User: The target is the bacterial sulfur reduction protein DsrE: MGKTKTRESEKPTEKDTEKLFVVLCVTGFEKIANARSALMFASLAAAADFKTILFCLQNAVDIMVKGAIEENERPEPGVPTLAQRLEEALEMGVEIQCCTQTMANKHITEDDLIPQVKAAGAMNLIVLATEAEGTLCF

The starting nanobody, numbered sequentially like the target, is: QVQLQESGGGLVQPGGSLRLSCAASGFTLNSPAMSWVRQAPGEGREWVSSIMGSSGRIYYADSVKGRFTIARDNVKNTLYLLMDSLKSDDTAVYYCARKEPGTNKSSWGQGTQVTVSS

The two are predicted to dock like this:
């Protein structure tokens, strides 16, 4: 270990990004502004160097179905769209998970989901929230 | 192989300005999200600014909004952080970071020191 090598001067590799942040979203097309906020804060957490999971329950799962945003959102000029927020979240590396029980209740399969979105069980949310440095709910 | 090299740091008086550069190689700068992150001695990392690759949308931390400007030059494949009205609280090592597509992982440069002191 060299004298010129300190933790502050020797800086980050891919291994250093292990802090976890979890965003829970239960809101879907019934309150698009809330869903936009969930995606925005997930993107901001990822920008702040957190490993970031957006976990979708209930009506939030509907947002993640192929074609659903295109069918259900009416863009307003000057207002960020849900589609834009989703694209930005994915670009920032946010991992989006949909609750398997919600999917089963709504008859949604993994093949119905946007390709980058994963299915995950409810216990996975508990484990993630327990390990997270922070959690926000929308 | 992705490489990022920051430069342009230095010693500046309060109220002064600096332009940081991050030269990128091994990828095209306009496709991934790019960020500036800073770390003061003995503190955690603080996110400063990001620019989205696809949309070009720009975000700033509240602490720097109105004083700092992120920009990219796709011809030179270089990311910039233009810093105006510098304060002592801006003293830190500044890193540029590239988000790995489809993951929560980032690639980082080695950093450039900015010191704001009278």
């Amino acid at each position: 270990m060299g004298k010129t090598k300190t933790r502050e001067s020797e800086k980050p590799t891919e291994k250093d990004t292990e802090k976890l942040f979890v965003v829970l979203c239960v809101t879907g097309f019934e309150k698009i502004a809330n869903a936009r906020s969930a995606l925005m804060f997930a993107s901001l957490a990822a920008a702040a160097d957190f490993k970031t999971i957006l976990f979708c329950l209930q009506n939030a799962v509907d947002i993640m179905v192929k074609g659903a945003i295109e069918e259900n959102e009416r863009p307003e000029p000057g207002v960020p769209t849900l589609a834009q927020r989703l694209e930005e979240a994915l670009e920032m590396g946010v991992e989006i998970q949909c609750c398997t029980q919600t999917m089963a209740n709504k008859h949604i399969t993994e093949d119905d989901l946007i390709p980058q979105v994963k299915a995950a069980g409810a216990m996975n949310l508990i484990v993630l929230a327990t390990e997270a440095e922070g959690t926000l709910c929308f | 192989q992705v490489q990022l090299q920051e430069s342009g740091g230095g010693l500046v008086q309060p109220g002064g300005s600096l332009r940081l550069s991050c030269a990128a190689s091994g990828f095209t700068l306009n496709s991934p999200a790019m960020s500036w992150v800073r770390q003061a001695p003995g503190e955690g990392r603080e996110w400063v600014s990001s620019i989205m690759g696809s949309s070009g949308r720009i975000y700033y931390a509240d602490s720097v909004k109105g004083r700092f400007t992120i920009a990219r030059d796709n011809v030179k494949n270089t990311l910039y952080l233009l810093m105006d009205s510098l304060k002592s609280d801006d003293t830190a090592v500044y890193y540029c970071a590239r988000k790995e597509p489809g993951t929560n992982k980032s690639s980082w440069g080695q950093g450039t020191q900015v010191t704001v002191s009278s």

Reply: None of these binders has been made or tested; all structures and binding effects are predictions.

User: Is M52L+P101R a better binder than the starting design?

Reply: Yes, it is predicted to be better and becomes the running best. In CDR3, Pro101 has no stable contact, whereas Arg101 forms a salt bridge with target Glu87, rests against Leu90 and hydrogen-bonds to Gln116. In CDR2, Leu52 covers target Glu88 and Met92, as methionine does. Arginine looks the likelier contributor, but the changes come together and the binder shifts.

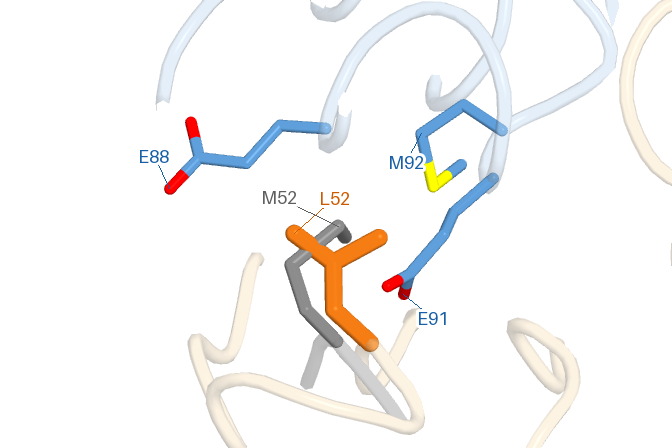
M52L beside Glu88, Glu91 and Met92, with the old side chain gray, the new one orange and target residues blue. Each close-up shows one of several predicted models, with close polar atoms joined by dashes; only those that persist from model to model count as bonds in the text.

User: Should I prioritize Y59D+T103S?

Reply: No, predicted binding falls sharply. Binder Tyr59 lies against target Leu44 and Ala47, while Thr103 only grazes the target. The variant has no reliable placement, so its contacts are unknown, but aspartate plausibly suits that nonpolar patch poorly.

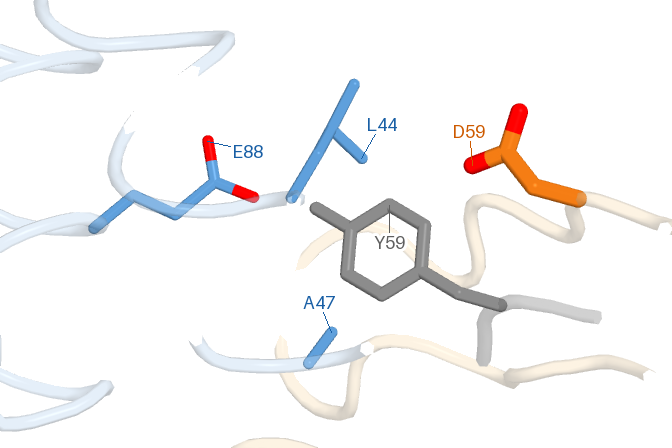
Y59D near target Leu44, Ala47 and Glu88.

User: Verdict on P32A?

Reply: Beneficial, as modelled, so it carries forward. Neither CDR1 residue contacts the target consistently, but binder Ser50 and Thr103 gain hydrogen bonds to the backbone of target Ala47 and Gly93, respectively. Removing proline may let the loops settle differently.

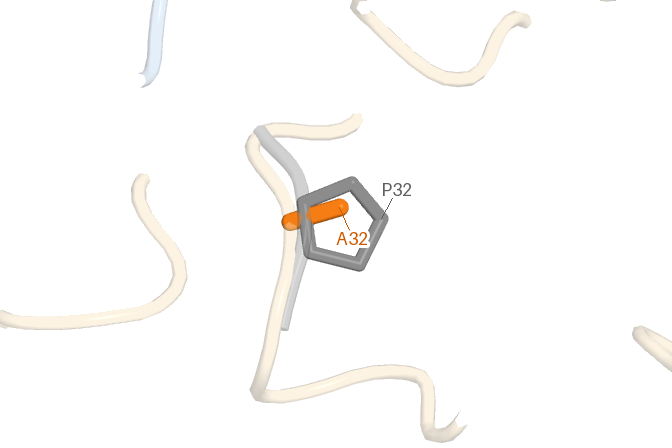
P32A, with no target residue close enough to draw.

User: Does L52I+S55Y bind better than the running best?

Reply: No, it is predicted to be poorer. In CDR2, Ile52 adds target Glu91 to leucine's contacts, and Tyr55 spreads over target Gln84, Glu87 and Glu88, where serine only brushes Glu88. Binder Ser50 loses its hydrogen bond, though the contacts do not clearly explain the decline.

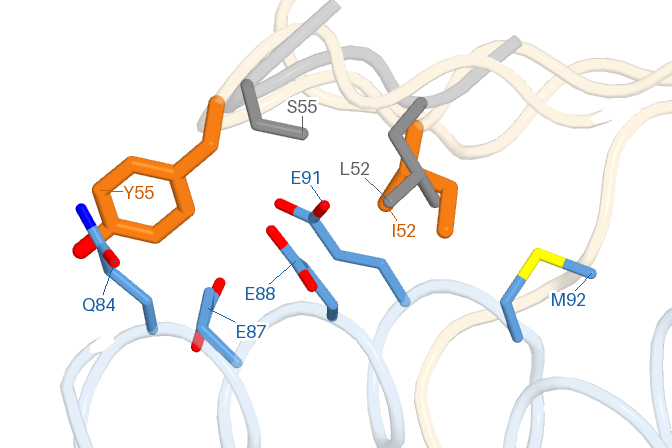
L52I+S55Y near target Gln84, Glu87, Glu88, Glu91 and Met92.

User: Is R57D+K99F one to make first?

Reply: No, expected binding drops steeply. Binder Asp57 removes arginine's like-charge approach to target Arg85 but finds no partner. Binder Phe99 still meets target Met92 but cannot donate lysine's hydrogen bond to the Ala46 backbone. The binder moves and also loses its bonds to target Ala47's backbone, which may compound the cost.

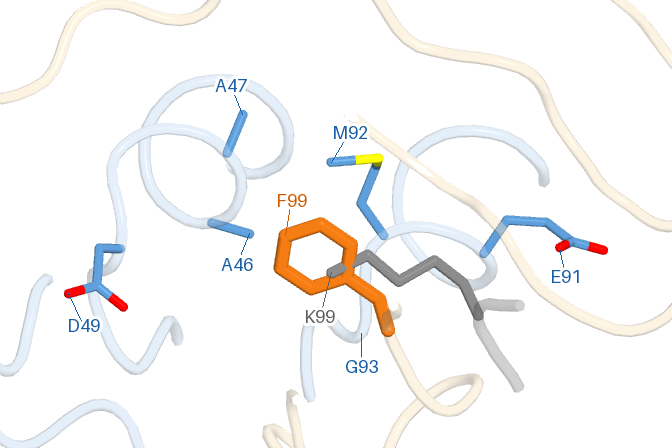
K99F near target Ala46, Ala47 and Met92.

User: Verdict on L52M+R101A+T103S+S106F?

Reply: Strongly detrimental in the prediction. Binder Ala101 gives up target Glu87, Leu90 and Gln116, a likely cost, and binder Ser103 loses the backbone bond to target Gly93. The binder's Met52 keeps leucine's partners, while its Phe106 adds only a glancing touch on target Asp49.

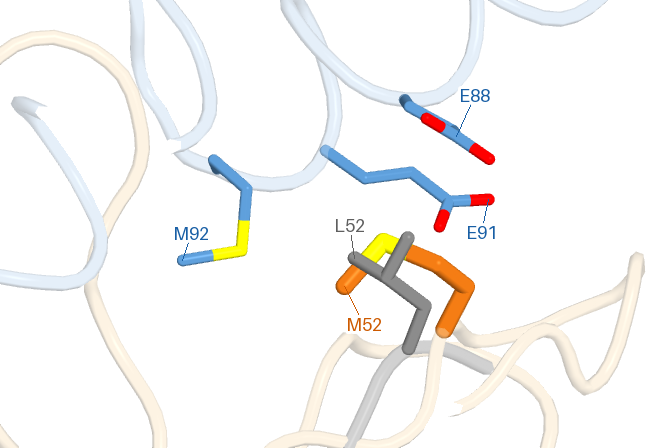
L52M near target Glu88, Glu91 and Met92.

User: Is A33H+L52E better than the running best?

Reply: No, it is modelled as a far poorer binder. Binder His33 touches target Met92 as alanine does, but Glu52 replaces leucine with a negative charge beside target Glu88. Repulsion may explain why the binder shifts and loses backbone-mediated bonds to target Glu91 and Gly93, though histidine's bulk could contribute.

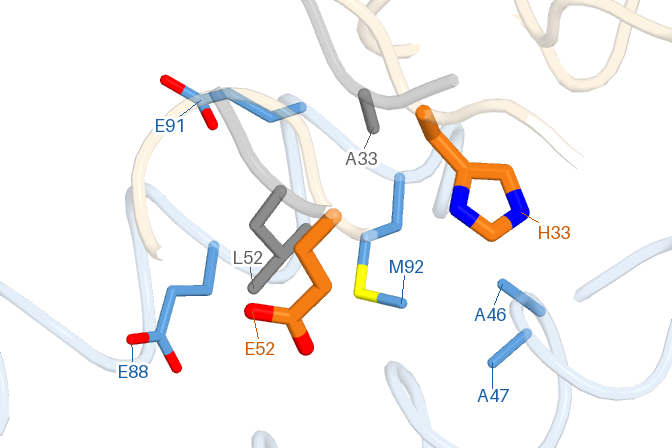
A33H+L52E near target Glu88, Glu91 and Met92.

User: Should I prioritize G53R?

Reply: No, computed binding falls. Binder Arg53 keeps glycine's backbone bond to target Glu91 and adds salt bridges to Glu87 and Glu91. However, binder Ala33 trades target Met92 for Glu91, and binder Ser50 loses its hydrogen bond. Fitting a long side chain here may cost more than the charge pairs return.

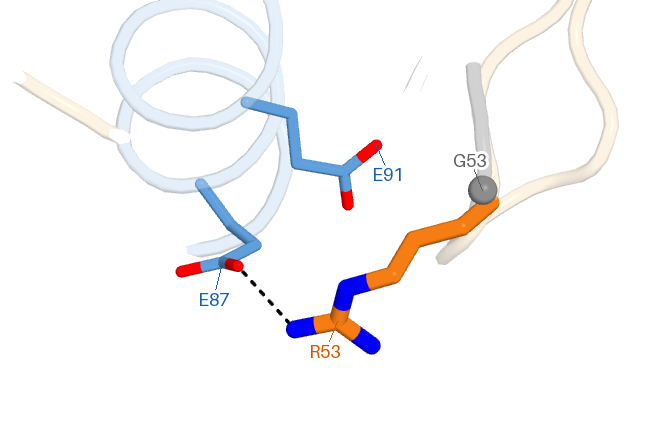
G53R near target Glu87 and Glu91.

User: Verdict on S106R?

Reply: Predicted to be neutral, so the running best stands. In CDR3, Arg106 forms a salt bridge with target Asp49, where serine has no lasting contact. Binder Thr103 loses its backbone bond to target Gly93, possibly cancelling the gain.

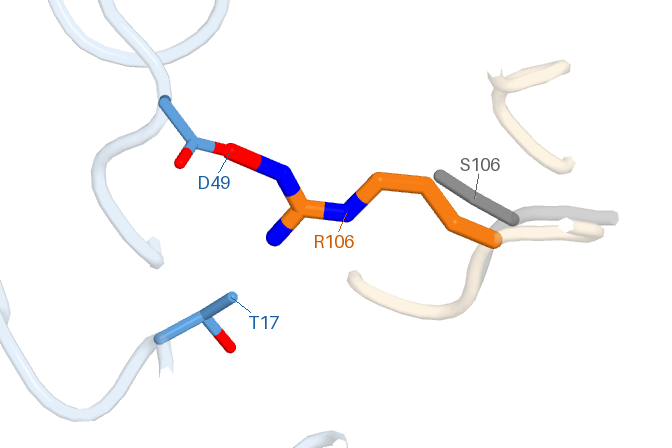
S106R near target Thr17 and Asp49.

User: Does L52M+R101A improve on the running best?

Reply: No, it is expected to bind far more weakly. Binder Met52 retains leucine's partners, but Ala101 only skims the target, losing arginine's links to target Glu87 and Gln116. Both CDR3 backbone bonds to target Gly93 also disappear, suggesting that arginine helps anchor the loop.

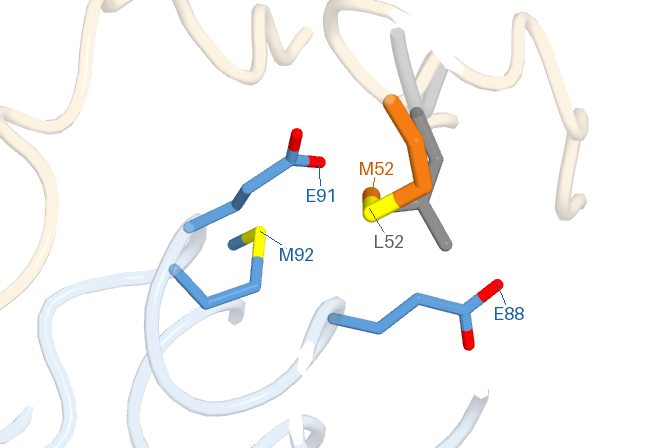
L52M beside target Glu88, Glu91 and Met92.

User: Does N30S+L52M+R57Y+R101P deserve priority?

Reply: No, predicted binding falls a long way. On the binder, position 30 stays out of contact, Met52 keeps the same partners, and Tyr57 exchanges a like-charge approach for faint contacts. Pro101 loses all of arginine's interactions, and the bonds to target Gly93 vanish again, consistent with an anchoring role.

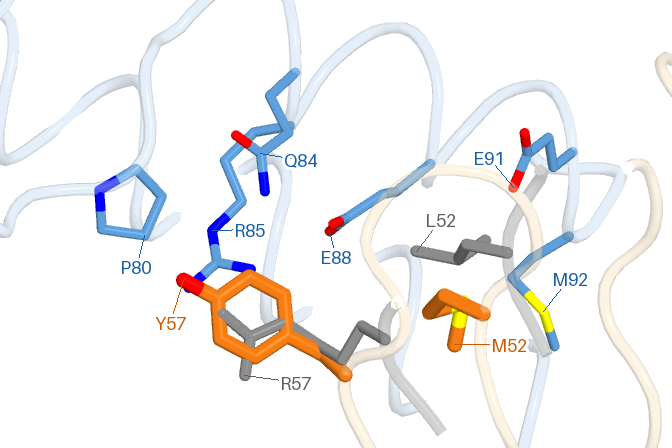
L52M+R57Y near target Gln84, Arg85, Glu88 and Met92.

User: Verdict on R101K?

Reply: Detrimental, as computed. Binder Lys101 preserves the salt bridge to target Glu87 and the Leu90 contact, but touches Gln116 without hydrogen-bonding. Charge alone seems insufficient: arginine's branched tip can serve both polar partners.

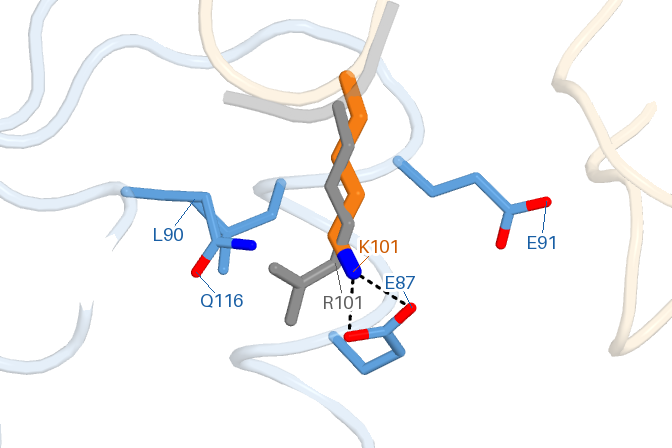
R101K near target Glu87, Leu90 and Gln116.

User: Is the E100D version a better binder?

Reply: No, it is predicted to be on par, so binder Glu100 stays. Either acid only brushes target Leu90 and Gly93, so shortening it probably matters little.

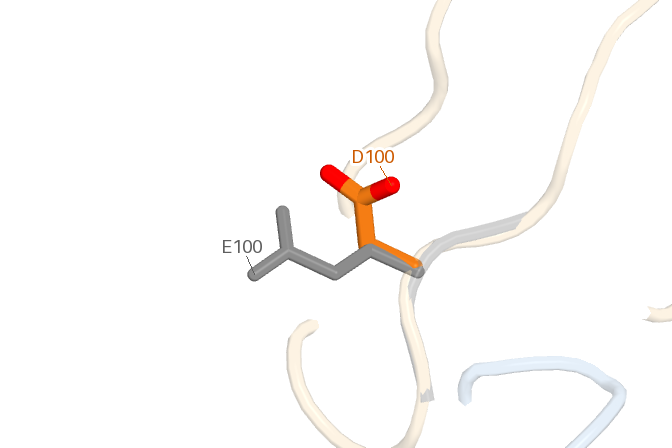
E100D, with no target residue near enough to show.

User: Should I prioritize S54Y+K99F+E100N+N104Y?

Reply: No, modelled binding drops greatly. Binder Tyr54 gains contact with target Glu87 but loses serine's side-chain bond to Glu91. Binder Phe99 and Tyr104 lose bonds to the backbone of target Ala46 and Thr52, respectively, although Tyr104 bonds to target Lys51. Binder Asn100 remains peripheral. The lost hydrogen bonds may matter, but no single change is isolated.

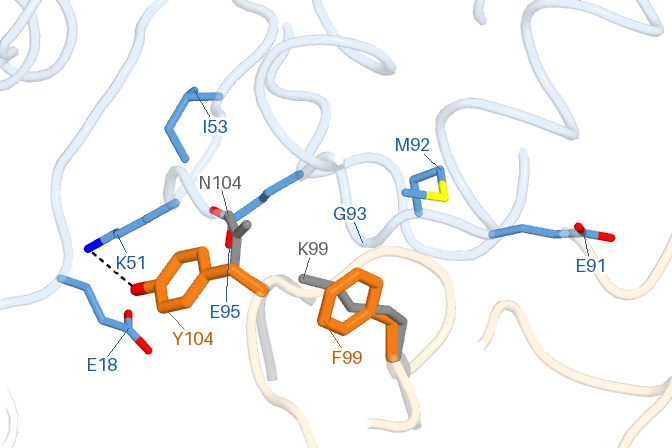
N104Y+K99F near target Lys51, Met92, Gly93 and Glu95.

User: Verdict on S55N+E100T+G102Y+N104Y?

Reply: Predicted to be very detrimental. Binder Asn55 gains a bond to target Glu88, and binder Thr100 stays marginal. In CDR3, Tyr102 keeps glycine's backbone bond to target Leu90 and adds packing, while Tyr104 abandons target Thr52 and Gly93 for the area around Asp49. The bulky rings may displace the binder, whose framework loses contact with target Pro12.

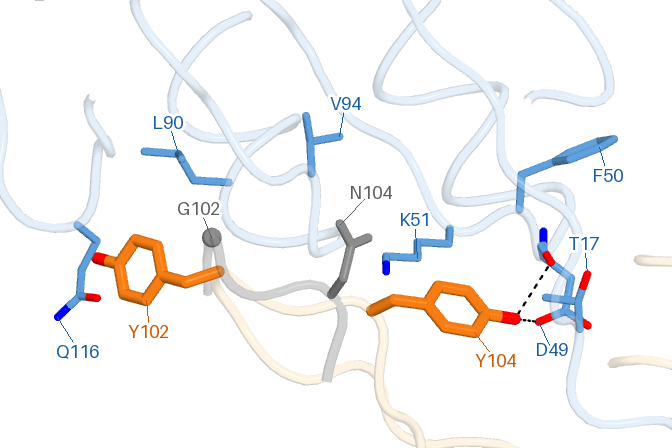
N104Y+G102Y near target Asp49, Lys51, Leu90 and Gln116.

User: Is L29F+S55T+T103N+S106R better than the running best?

Reply: Yes, it is predicted to bind better, and all four changes carry forward. Binder Arg106 adds the salt bridge to target Asp49, while Asn103 keeps threonine's backbone bond to target Gly93, which S106R alone loses. Binder position 29 remains out of contact, and Thr55, like serine, grazes target Glu88. Holding both CDR3 links may help, but the binder shifts and the credit cannot be assigned.

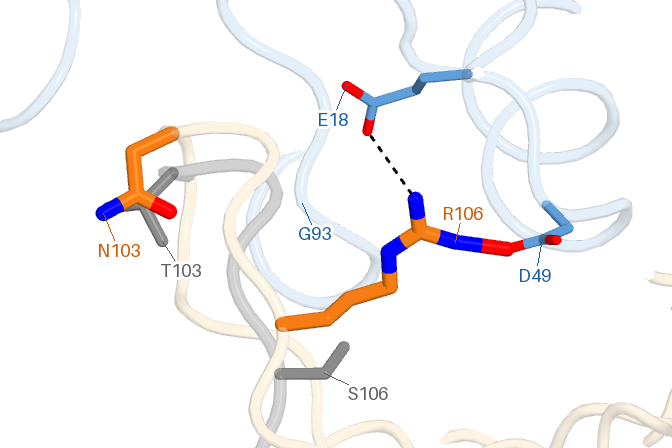
T103N+S106R near target Glu18, Asp49 and Gly93.

User: Which design is best overall?

Reply: The one carrying L29F+P32A+M52L+S55T+P101R+T103N+S106R, which has a confidently modelled interface and is predicted to bind far better than the start: QVQLQESGGGLVQPGGSLRLSCAASGFTFNSAAMSWVRQAPGEGREWVSSILGSTGRIYYADSVKGRFTIARDNVKNTLYLLMDSLKSDDTAVYYCARKERGNNKRSWGQGTQVTVSS

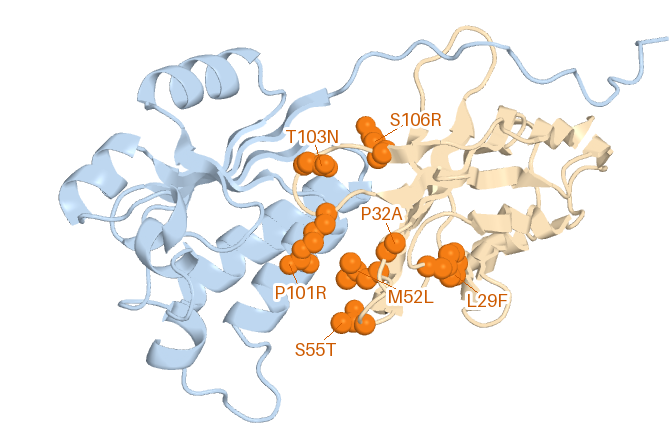
The final complex, with the target pale blue, the binder pale orange and side chains that differ from the start as orange spheres.

User: What does this target want from a binder?

Reply: The predictions favor a binder that grips the target helix from Glu87 to Met92. The clearest preference is arginine at binder position 101, reaching target Glu87, Leu90 and Gln116; even lysine falls short. In CDR2, the favored design has leucine at 52 against target Met92, small Gly53 and Ser54 bonding to target Glu91, and aromatic Tyr59 over target Leu44 and Ala47.

They also favor keeping hydrogen bonds to the target backbone, made by binder Trp47, Ser50, Lys99 and residues 102 to 104. Alanine is preferred to proline at binder position 32. Binder Arg45 and Arg106 pair with target Asp49, though adding Arg106 alone is neutral.

The predictions argue against arginine at binder position 53 and, on evidence from combined changes, acids at 52 or 59 and aromatic rings at 99 or 104. Extra contacts often fail to help when existing backbone bonds are lost.